# Editing a minibinder against a bacterial DUF3303 family protein

The target was a DUF3303 family protein from bacteria.

Target sequence: MLHMVITRHSPESCPGREGNESVHPCLTSMEEFMKQRGVGIVGRWADPPAHVNYMVLDAPNAHVIQELFMESGLFAYTVTDIRPILSMDEQP

Starting binder sequence: SSYYSKERLKELFARGLRNIIDAPDFSEERAVEAFARMGRDLNDDMTAEELKALGREVIREVRAEQ

Modelled complex:
């Protein structure tokens, strides 16, 4: 099931900011956990001036995605909105 | 009606904390607030204040492992 995952971070929490190196292990763990659980990445996009990232993930439900953010530690740096979506081009 | 048990929430939070708790930019207050916000989505049997208290307990437990 596809989900639009929108993450917002403050300028102070930006991964690119000097002194915010703690985010990098969280990002690495997130990718590892996605592989382990069979969560597919359809696409990832960044809007750096807005401090927002977009992902389309293929996961069983939104709770699995929330679990990934919690156990990776990313939840402490971002506010995440997860919305189930359907492909308009691949409908049965 | 709770999708995740209290024990499962503690486990998930502890895993995340081990990635971030020793960082110079770690904020206990921010982490506890974020935990409570996400925990309300995953377990609606606990109040926000109960989840914050649980979060502080887990932080103490993870620090004691150090």
């Amino acid at each position: 099931m596809l989900h639009m995952v929108i993450t917002r971070h403050s300028p102070e929490s930006c991964p690119g900011r000097e002194g915010n190196e703690s985010v990098h292990p969280c990002l690495t763990s997130m990718e590892e956990f996605m592989k382990q659980r069979g969560v597919g990445i359809v696409g990832r996009w960044a809007d750096p001036p807005a401090h927002v990232n977009y992902m389309v993930l293929d996961a069983p439900n939104a709770h699995v995605i929330q679990e990934l953010f919690m156990e990776s530690g990313l939840f402490a740096y971002t506010v995440t909105d997860i919305r189930p979506i359907l492909s308009m081009d691949e409908q049965p | 009606s709770s999708y995740y048990s209290k024990e499962r929430l503690k486990e998930l939070f502890a895993r995340g904390l081990r990635n971030i708790i020793d960082a110079p930019d770690f904020s206990e207050e921010r982490a506890v607030e974020a935990f409570a916000r996400m925990g309300r989505d995953l377990n609606d049997d606990m109040t926000a204040e109960e989840l914050k208290a649980l979060g502080r307990e887990v932080i103490r437990e993870v620090r004691a492992e150090q």

All structures and binding outcomes described here were computed predictions, not measurements.

(1) Isoleucine in place of the binder's Met38 was predicted to be neutral, so the starting design remained the baseline. From the binder's second helix, either hydrophobic side chain rested against the target's Gln66, Met70 and Phe75, which suggested that both shapes fitted.

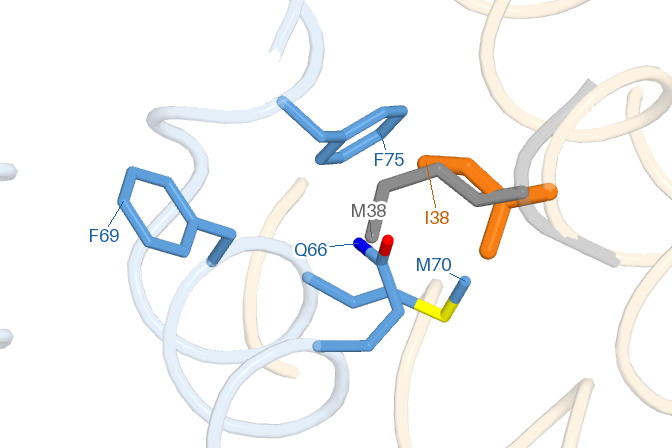
Isoleucine (orange) in place of binder Met38 (gray), with target Gln66, Phe69, Met70 and Phe75 in blue. The close-ups each come from a single predicted structure, whose polar contacts are dashed; the description keeps to bonds found in a majority of the models.

(2) Leucine in place of Phe13, in the binder's first helix, was predicted to be beneficial and entered the baseline. Leucine kept the contact with target Phe75, while binder Ile20 gained one with target Gly73. The smaller side chain may have let the helix settle differently in this particular sequence.

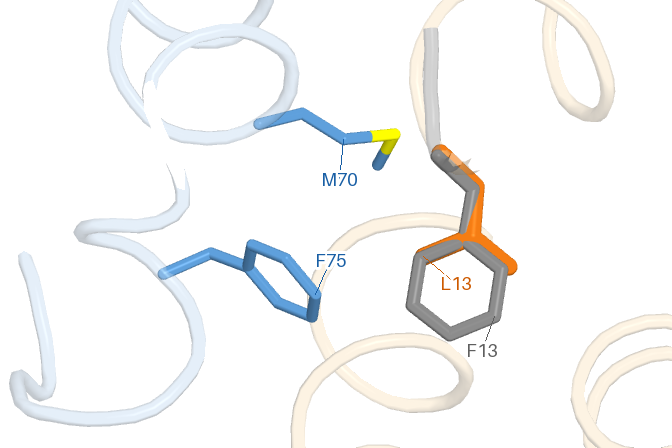
Leucine in place of binder Phe13, beside target Met70 and Phe75.

(3) This variant combined methionine in place of Arg30, methionine in place of Phe35 and lysine in place of Asp41, all in the binder's second helix. It was predicted to be strongly deleterious and was dropped. Position 35 lost its contact with target Met70, position 41 lost its hydrogen bond to target Gln66, and the binder shifted. Either loss could have mattered, but no single edit could be blamed.

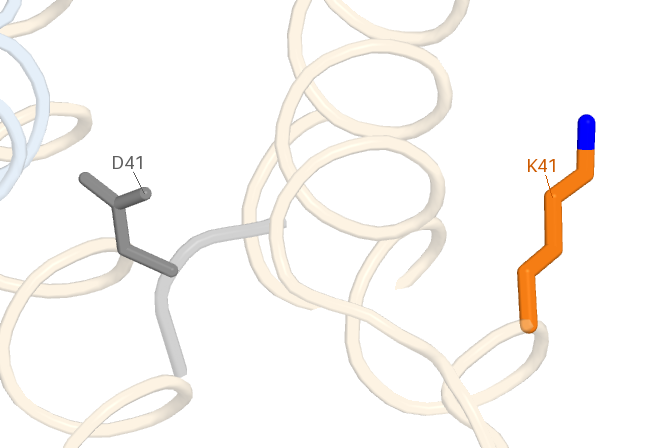
Lysine in place of binder Asp41, with the old binder overlaid on the new pose and no target residue near enough to draw.

(4) Phenylalanine in place of Leu51, in the binder's third helix, was predicted to be strongly deleterious, and leucine stayed. Leu51 had made no consistent contact with the target, yet the variant could not be placed reliably on it. The bulkier ring may have disturbed the packing of the binder's own helices.

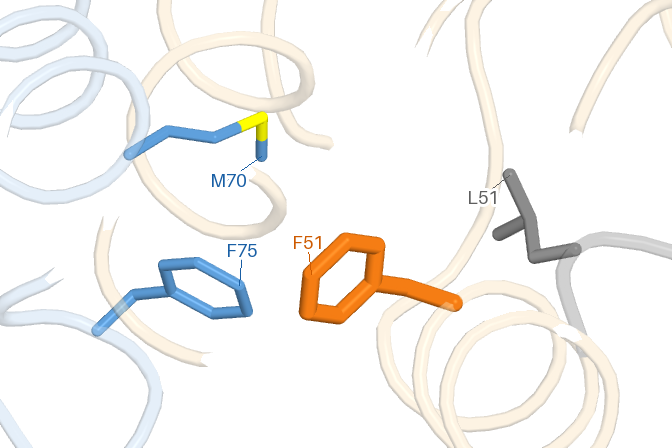
Phenylalanine in place of binder Leu51, overlaid on the earlier pose, with target Met70 and Phe75.

(5) With glutamine in place of the binder's Met38, the predicted effect was deleterious, and the baseline held. Methionine had lain against target Met70 and Phe75. Glutamine kept the Phe75 contact and formed a hydrogen bond to that residue's backbone, but lost Met70. The new bond apparently did not compensate, though the contacts left the cause uncertain.

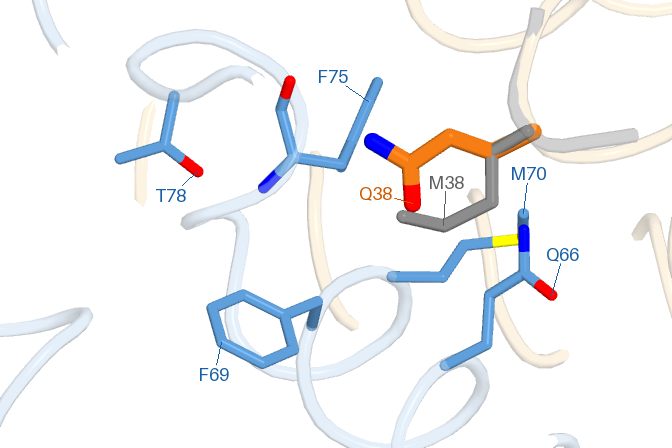
Glutamine in place of binder Met38, among target Gln66, Phe69, Met70, Phe75 and Thr78.

(6) The binder next received asparagine in place of Ser2 in its opening loop, with valine in place of Ala31 and methionine in place of Leu42 in its second helix. The combination was predicted to be beneficial and became the baseline. Valine sat against target Phe75, which the smaller alanine had only grazed. Met42 kept leucine's contact with target Gln66 but not His63, and Asn2 had no lasting partner. Binder Ile20 moved from target Tyr77 to Phe75, and binder Asp25 and Arg30 gained hydrogen bonds to target Tyr77 and the Ala76 backbone, respectively, while binder Asp41 lost its bond to Gln66. Better hydrophobic cover of Phe75 was a plausible reason, though the credit belonged to the edits as a group.

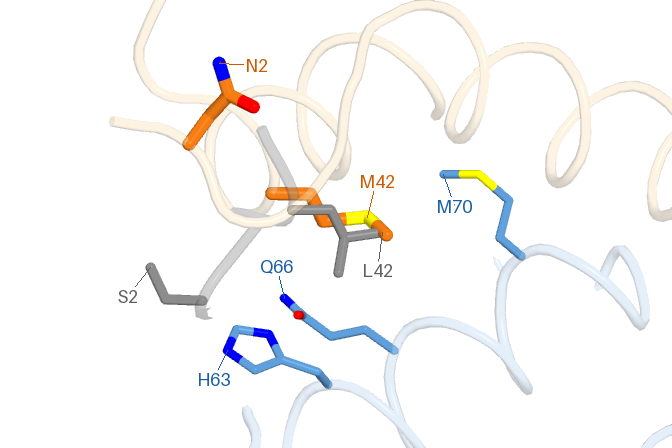
Methionine in place of binder Leu42 and asparagine in place of Ser2, with target His63, Gln66 and Met70.

(7) Threonine in place of Tyr4, in the binder's opening loop, was predicted to be beneficial and was carried forward. Tyrosine had leaned on target His63 and Glu67, hydrogen bonding to Glu67 and the His63 backbone. Threonine simply formed a hydrogen bond to His63, while binder Leu9 reached target Met70 and binder Met38 reached target Phe69. A compact polar residue may have given the helices room to seat better.

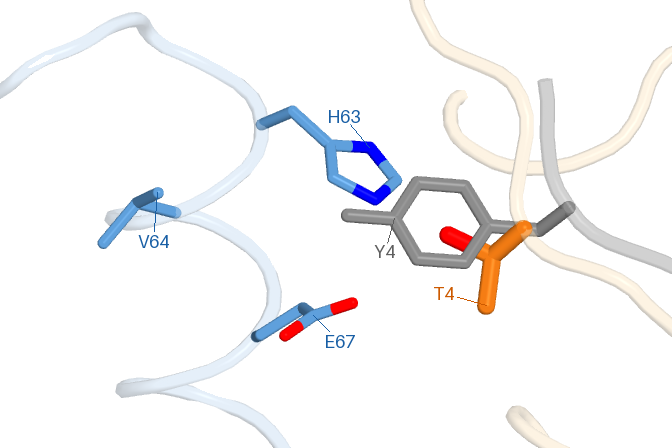
Threonine in place of binder Tyr4, near target His63, Val64 and Glu67.

(8) Arginine in place of Leu12, in the binder's first helix, was predicted to be deleterious and was not kept. Like leucine, it touched target Glu67, Met70 and Glu71, and it added salt bridges to both glutamates. However, it also brought a positive charge near target Arg37. That repulsion, or the cost of partly burying a charge, may have outweighed the salt bridges.

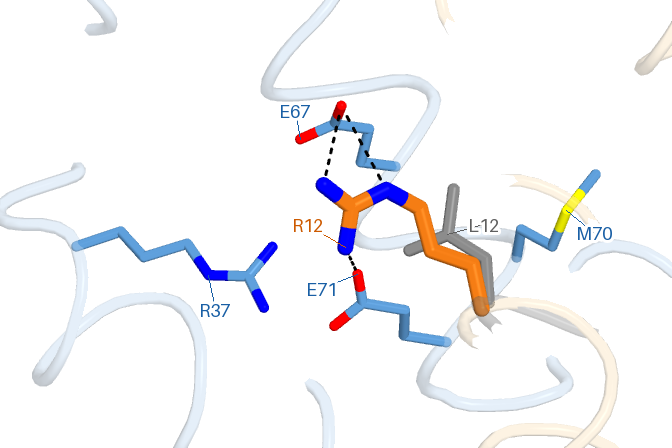
Arginine in place of binder Leu12, with target Arg37, Glu67, Met70 and Glu71.

(9) For glutamate in place of Arg8, in the binder's first helix, the prediction was strongly deleterious, so arginine stayed. Despite lying near target Arg37, arginine had formed a salt bridge with target Glu67, whereas glutamate found no stable partner. The binder shifted, and its Thr4 and Asp25 lost their hydrogen bonds to target His63 and Ser22. Reversing the charge probably turned attraction to Glu67 into repulsion.

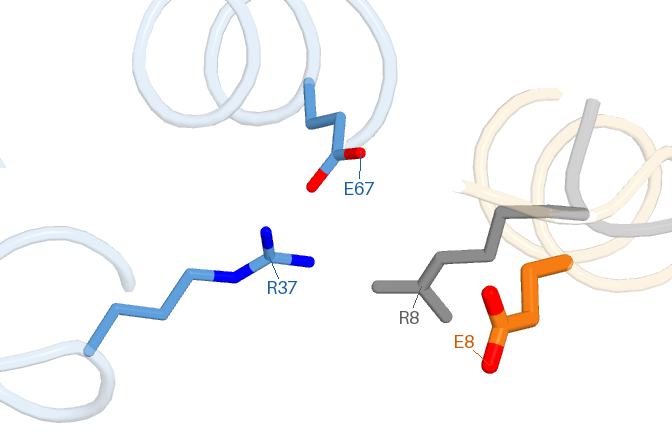
Glutamate in place of binder Arg8, with target Arg37 and Glu67.

(10) Tryptophan in place of the binder's Tyr3 was predicted to be neutral, leaving the baseline unchanged. Both rings only brushed target His63, so this loop position seemed to offer little for a larger aromatic group to grip.

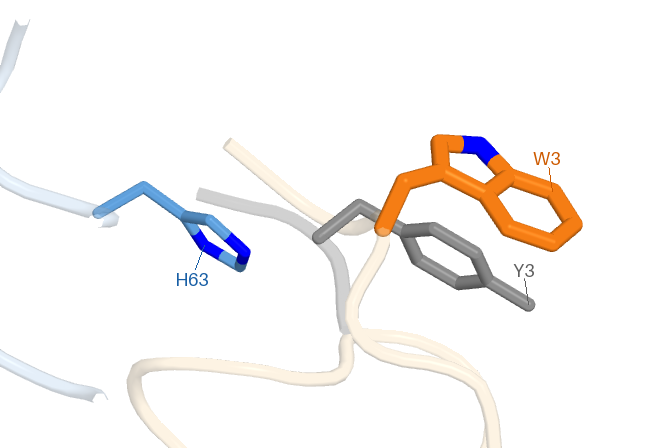
Tryptophan in place of binder Tyr3, near target His63.

(11) Threonine in place of Tyr3, histidine in place of Thr4 and phenylalanine in place of Leu13 went into the binder together. Their predicted effect was neutral, and none was kept. Thr3 stayed at the margin, His4 lay against target His63 and Glu67 with a hydrogen bond to the latter, and Phe13 touched target Met70 as well as Phe75. Binder Leu9 lost its own Met70 contact, so gains and losses may have cancelled.

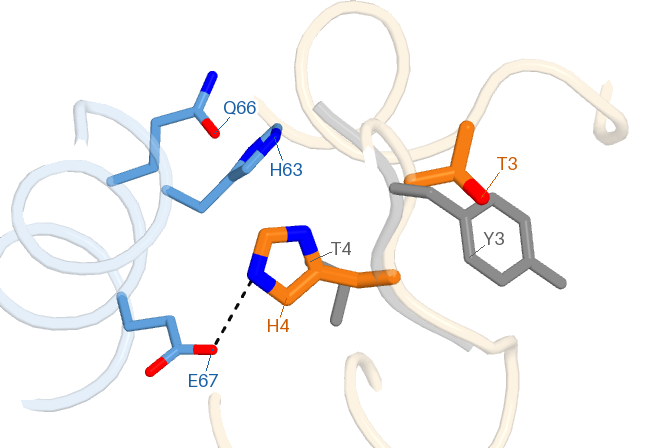
Histidine in place of binder Thr4 and threonine in place of Tyr3, with target His63, Gln66 and Glu67.

(12) Lysine in place of Arg15, in the binder's first helix, came out neutral in the prediction, and the baseline stood. Lysine preserved the packing and salt bridge with target Glu71, suggesting that either positive side chain would serve. It also avoided the close approach to target Arg37, with no evident gain.

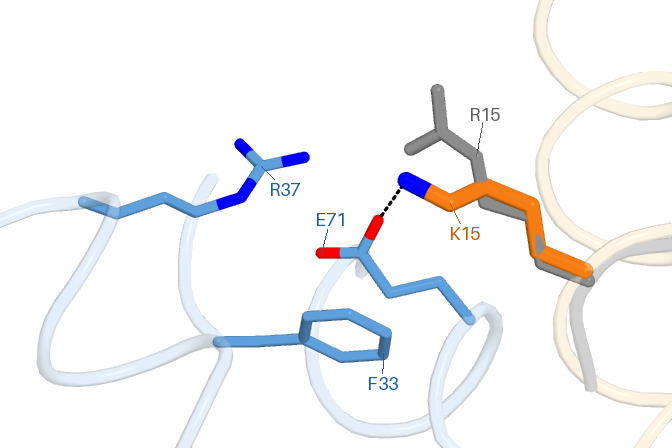
Lysine in place of binder Arg15, with target Phe33, Arg37 and Glu71.

(13) Histidine in place of the binder's Asn2 was predicted to be neutral and was set aside. Asparagine had only skimmed target His63 and histidine made no persistent contact, so neither appeared to contribute much directly.

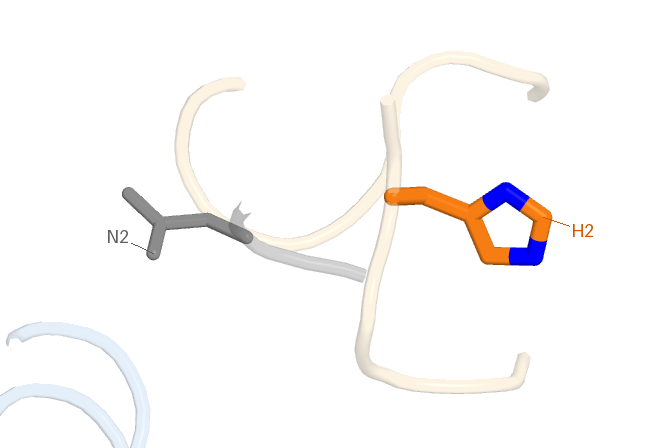
Histidine in place of binder Asn2, with the old binder overlaid on the new pose and no target residue near enough to draw.

(14) Glutamate in place of the binder's Met38 had a neutral predicted effect, and methionine was retained. Packing against target Gln66, Phe69 and Met70 gave way to glancing contact with Met70 and Phe75, and binder Ile20 lost touch with Phe75. The contacts did not explain why glutamate was tolerated when glutamine, on an earlier baseline, was not.

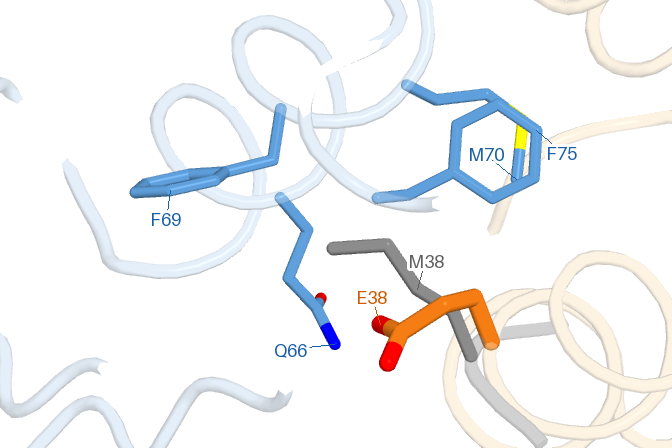
Glutamate in place of binder Met38, with target Gln66, Phe69, Met70 and Phe75.

(15) Phenylalanine in place of the binder's Leu13, this time alone, was predicted to be neutral, so leucine stayed. The ring kept target Phe75 and added Met70, while binder Leu9 lost Met70. Leucine's advantage in variant 2 therefore seemed to depend on the surrounding sequence.

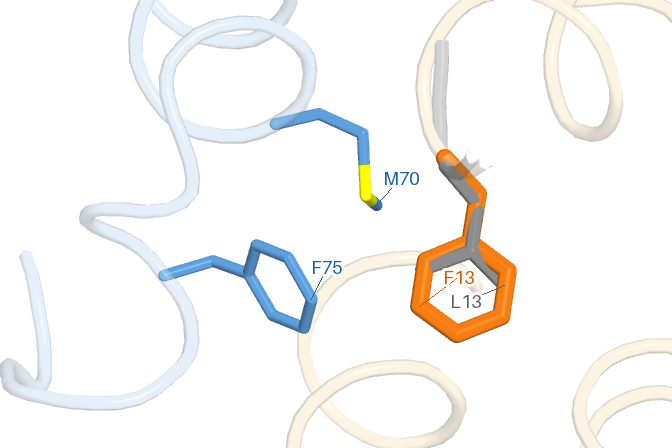
Phenylalanine in place of binder Leu13, beside target Met70 and Phe75.

(16) With serine in place of Asp41, in the binder's second helix, the prediction was neutral and the baseline did not change. Serine formed a hydrogen bond to target Gln66, which aspartate had scarcely reached in this baseline. Binder Leu9 lost its contact with target Met70, possibly offsetting that gain.

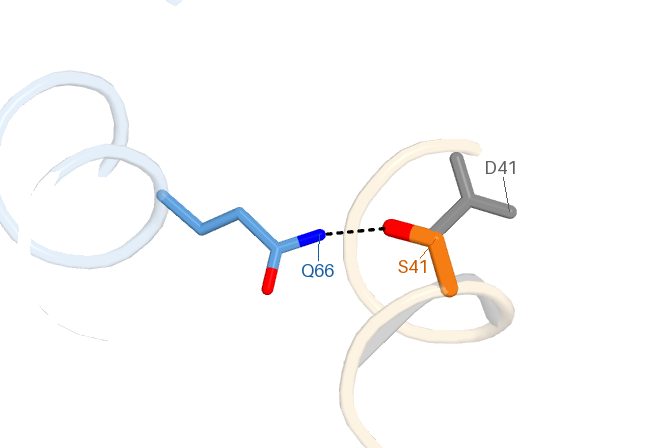
Serine in place of binder Asp41, next to target Gln66.

(17) Glycine in place of the binder's Asn2 was predicted to be strongly deleterious and was discarded. Both residues made only faint contact with target His63, yet the binder shifted. Its Thr4 and Asp25 lost hydrogen bonds to target His63 and Ser22, and its Asn19 came away from target Pro25. The local contacts did not account for this, although glycine's flexibility may have unsettled the opening loop.

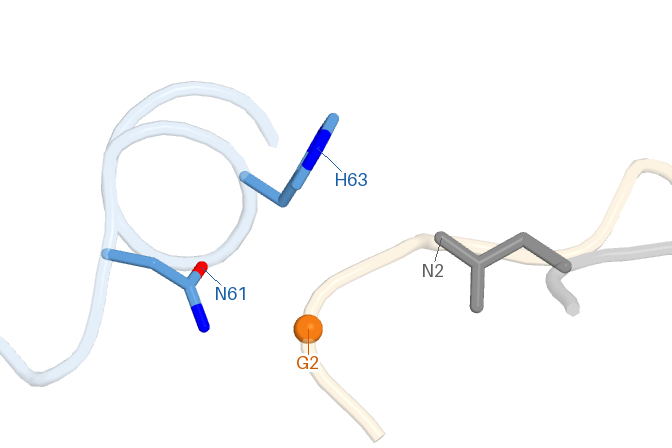
Glycine in place of binder Asn2, with the old binder overlaid on the new pose, near target Asn61 and His63.

(18) Leucine in place of the binder's Met42 was predicted to be neutral and was not adopted. Leucine retained the contacts with target Gln66, Glu67 and Met70 and added His63, while other contacts rearranged. Either hydrophobic residue seemed adequate, which suggested that the gain in variant 6 had not rested on methionine alone.

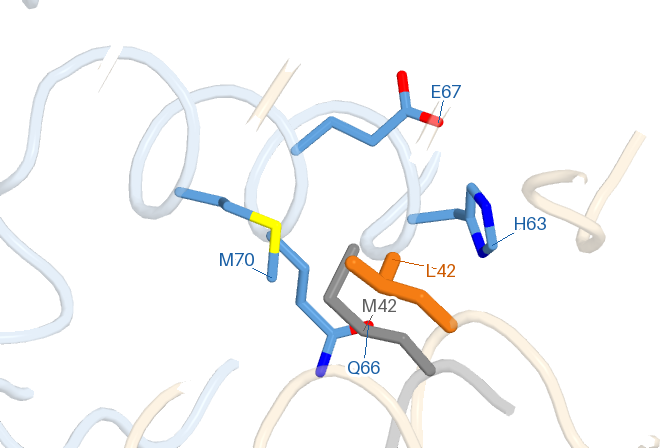
Leucine in place of binder Met42, with target His63, Gln66, Glu67 and Met70.

The best design overall was variant 7, which was predicted to be far better than the start. It carried asparagine in place of Ser2, threonine in place of Tyr4, leucine in place of Phe13, valine in place of Ala31 and methionine in place of Leu42.

Final binder sequence: SNYTSKERLKELLARGLRNIIDAPDFSEERVVEAFARMGRDMNDDMTAEELKALGREVIREVRAEQ

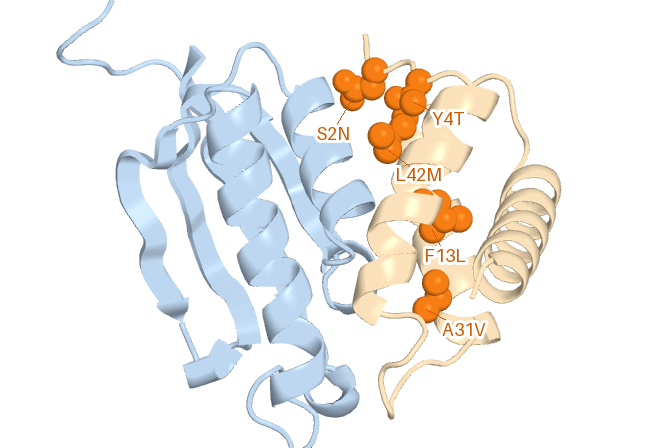
The final complex, with the target in pale blue, the binder in pale orange and side chains that differ from the start as orange spheres.

The predictions favored a binder that covered the target's Met70 and Phe75 with hydrophobic side chains. Binder Leu9, Leu12, Phe35, Met38 and Met42 gathered around Met70, while Leu13, Ile20, Val31 and Ala34 met Phe75. Beside this patch, they favored positive charges facing the target's glutamates: arginine at binder position 8 for Glu67, and arginine or lysine at 15 for Glu71. At binder position 4, facing target His63, threonine was preferred to tyrosine. Binder Gly16, Asn19, Asp25 and Arg30 supplied further hydrogen bonds, though none was tested alone.

The predictions disfavored a negative charge at binder position 8, arginine at 12, glycine at 2, phenylalanine at 51 and the combined edits at 30, 35 and 41. Glutamine at 38 was also disfavored, although that position did not always need a hydrophobic residue. Extra salt bridges or hydrogen bonds did not guarantee better predicted binding, and the largest setbacks all came with a shifted or uncertain placement of the binder.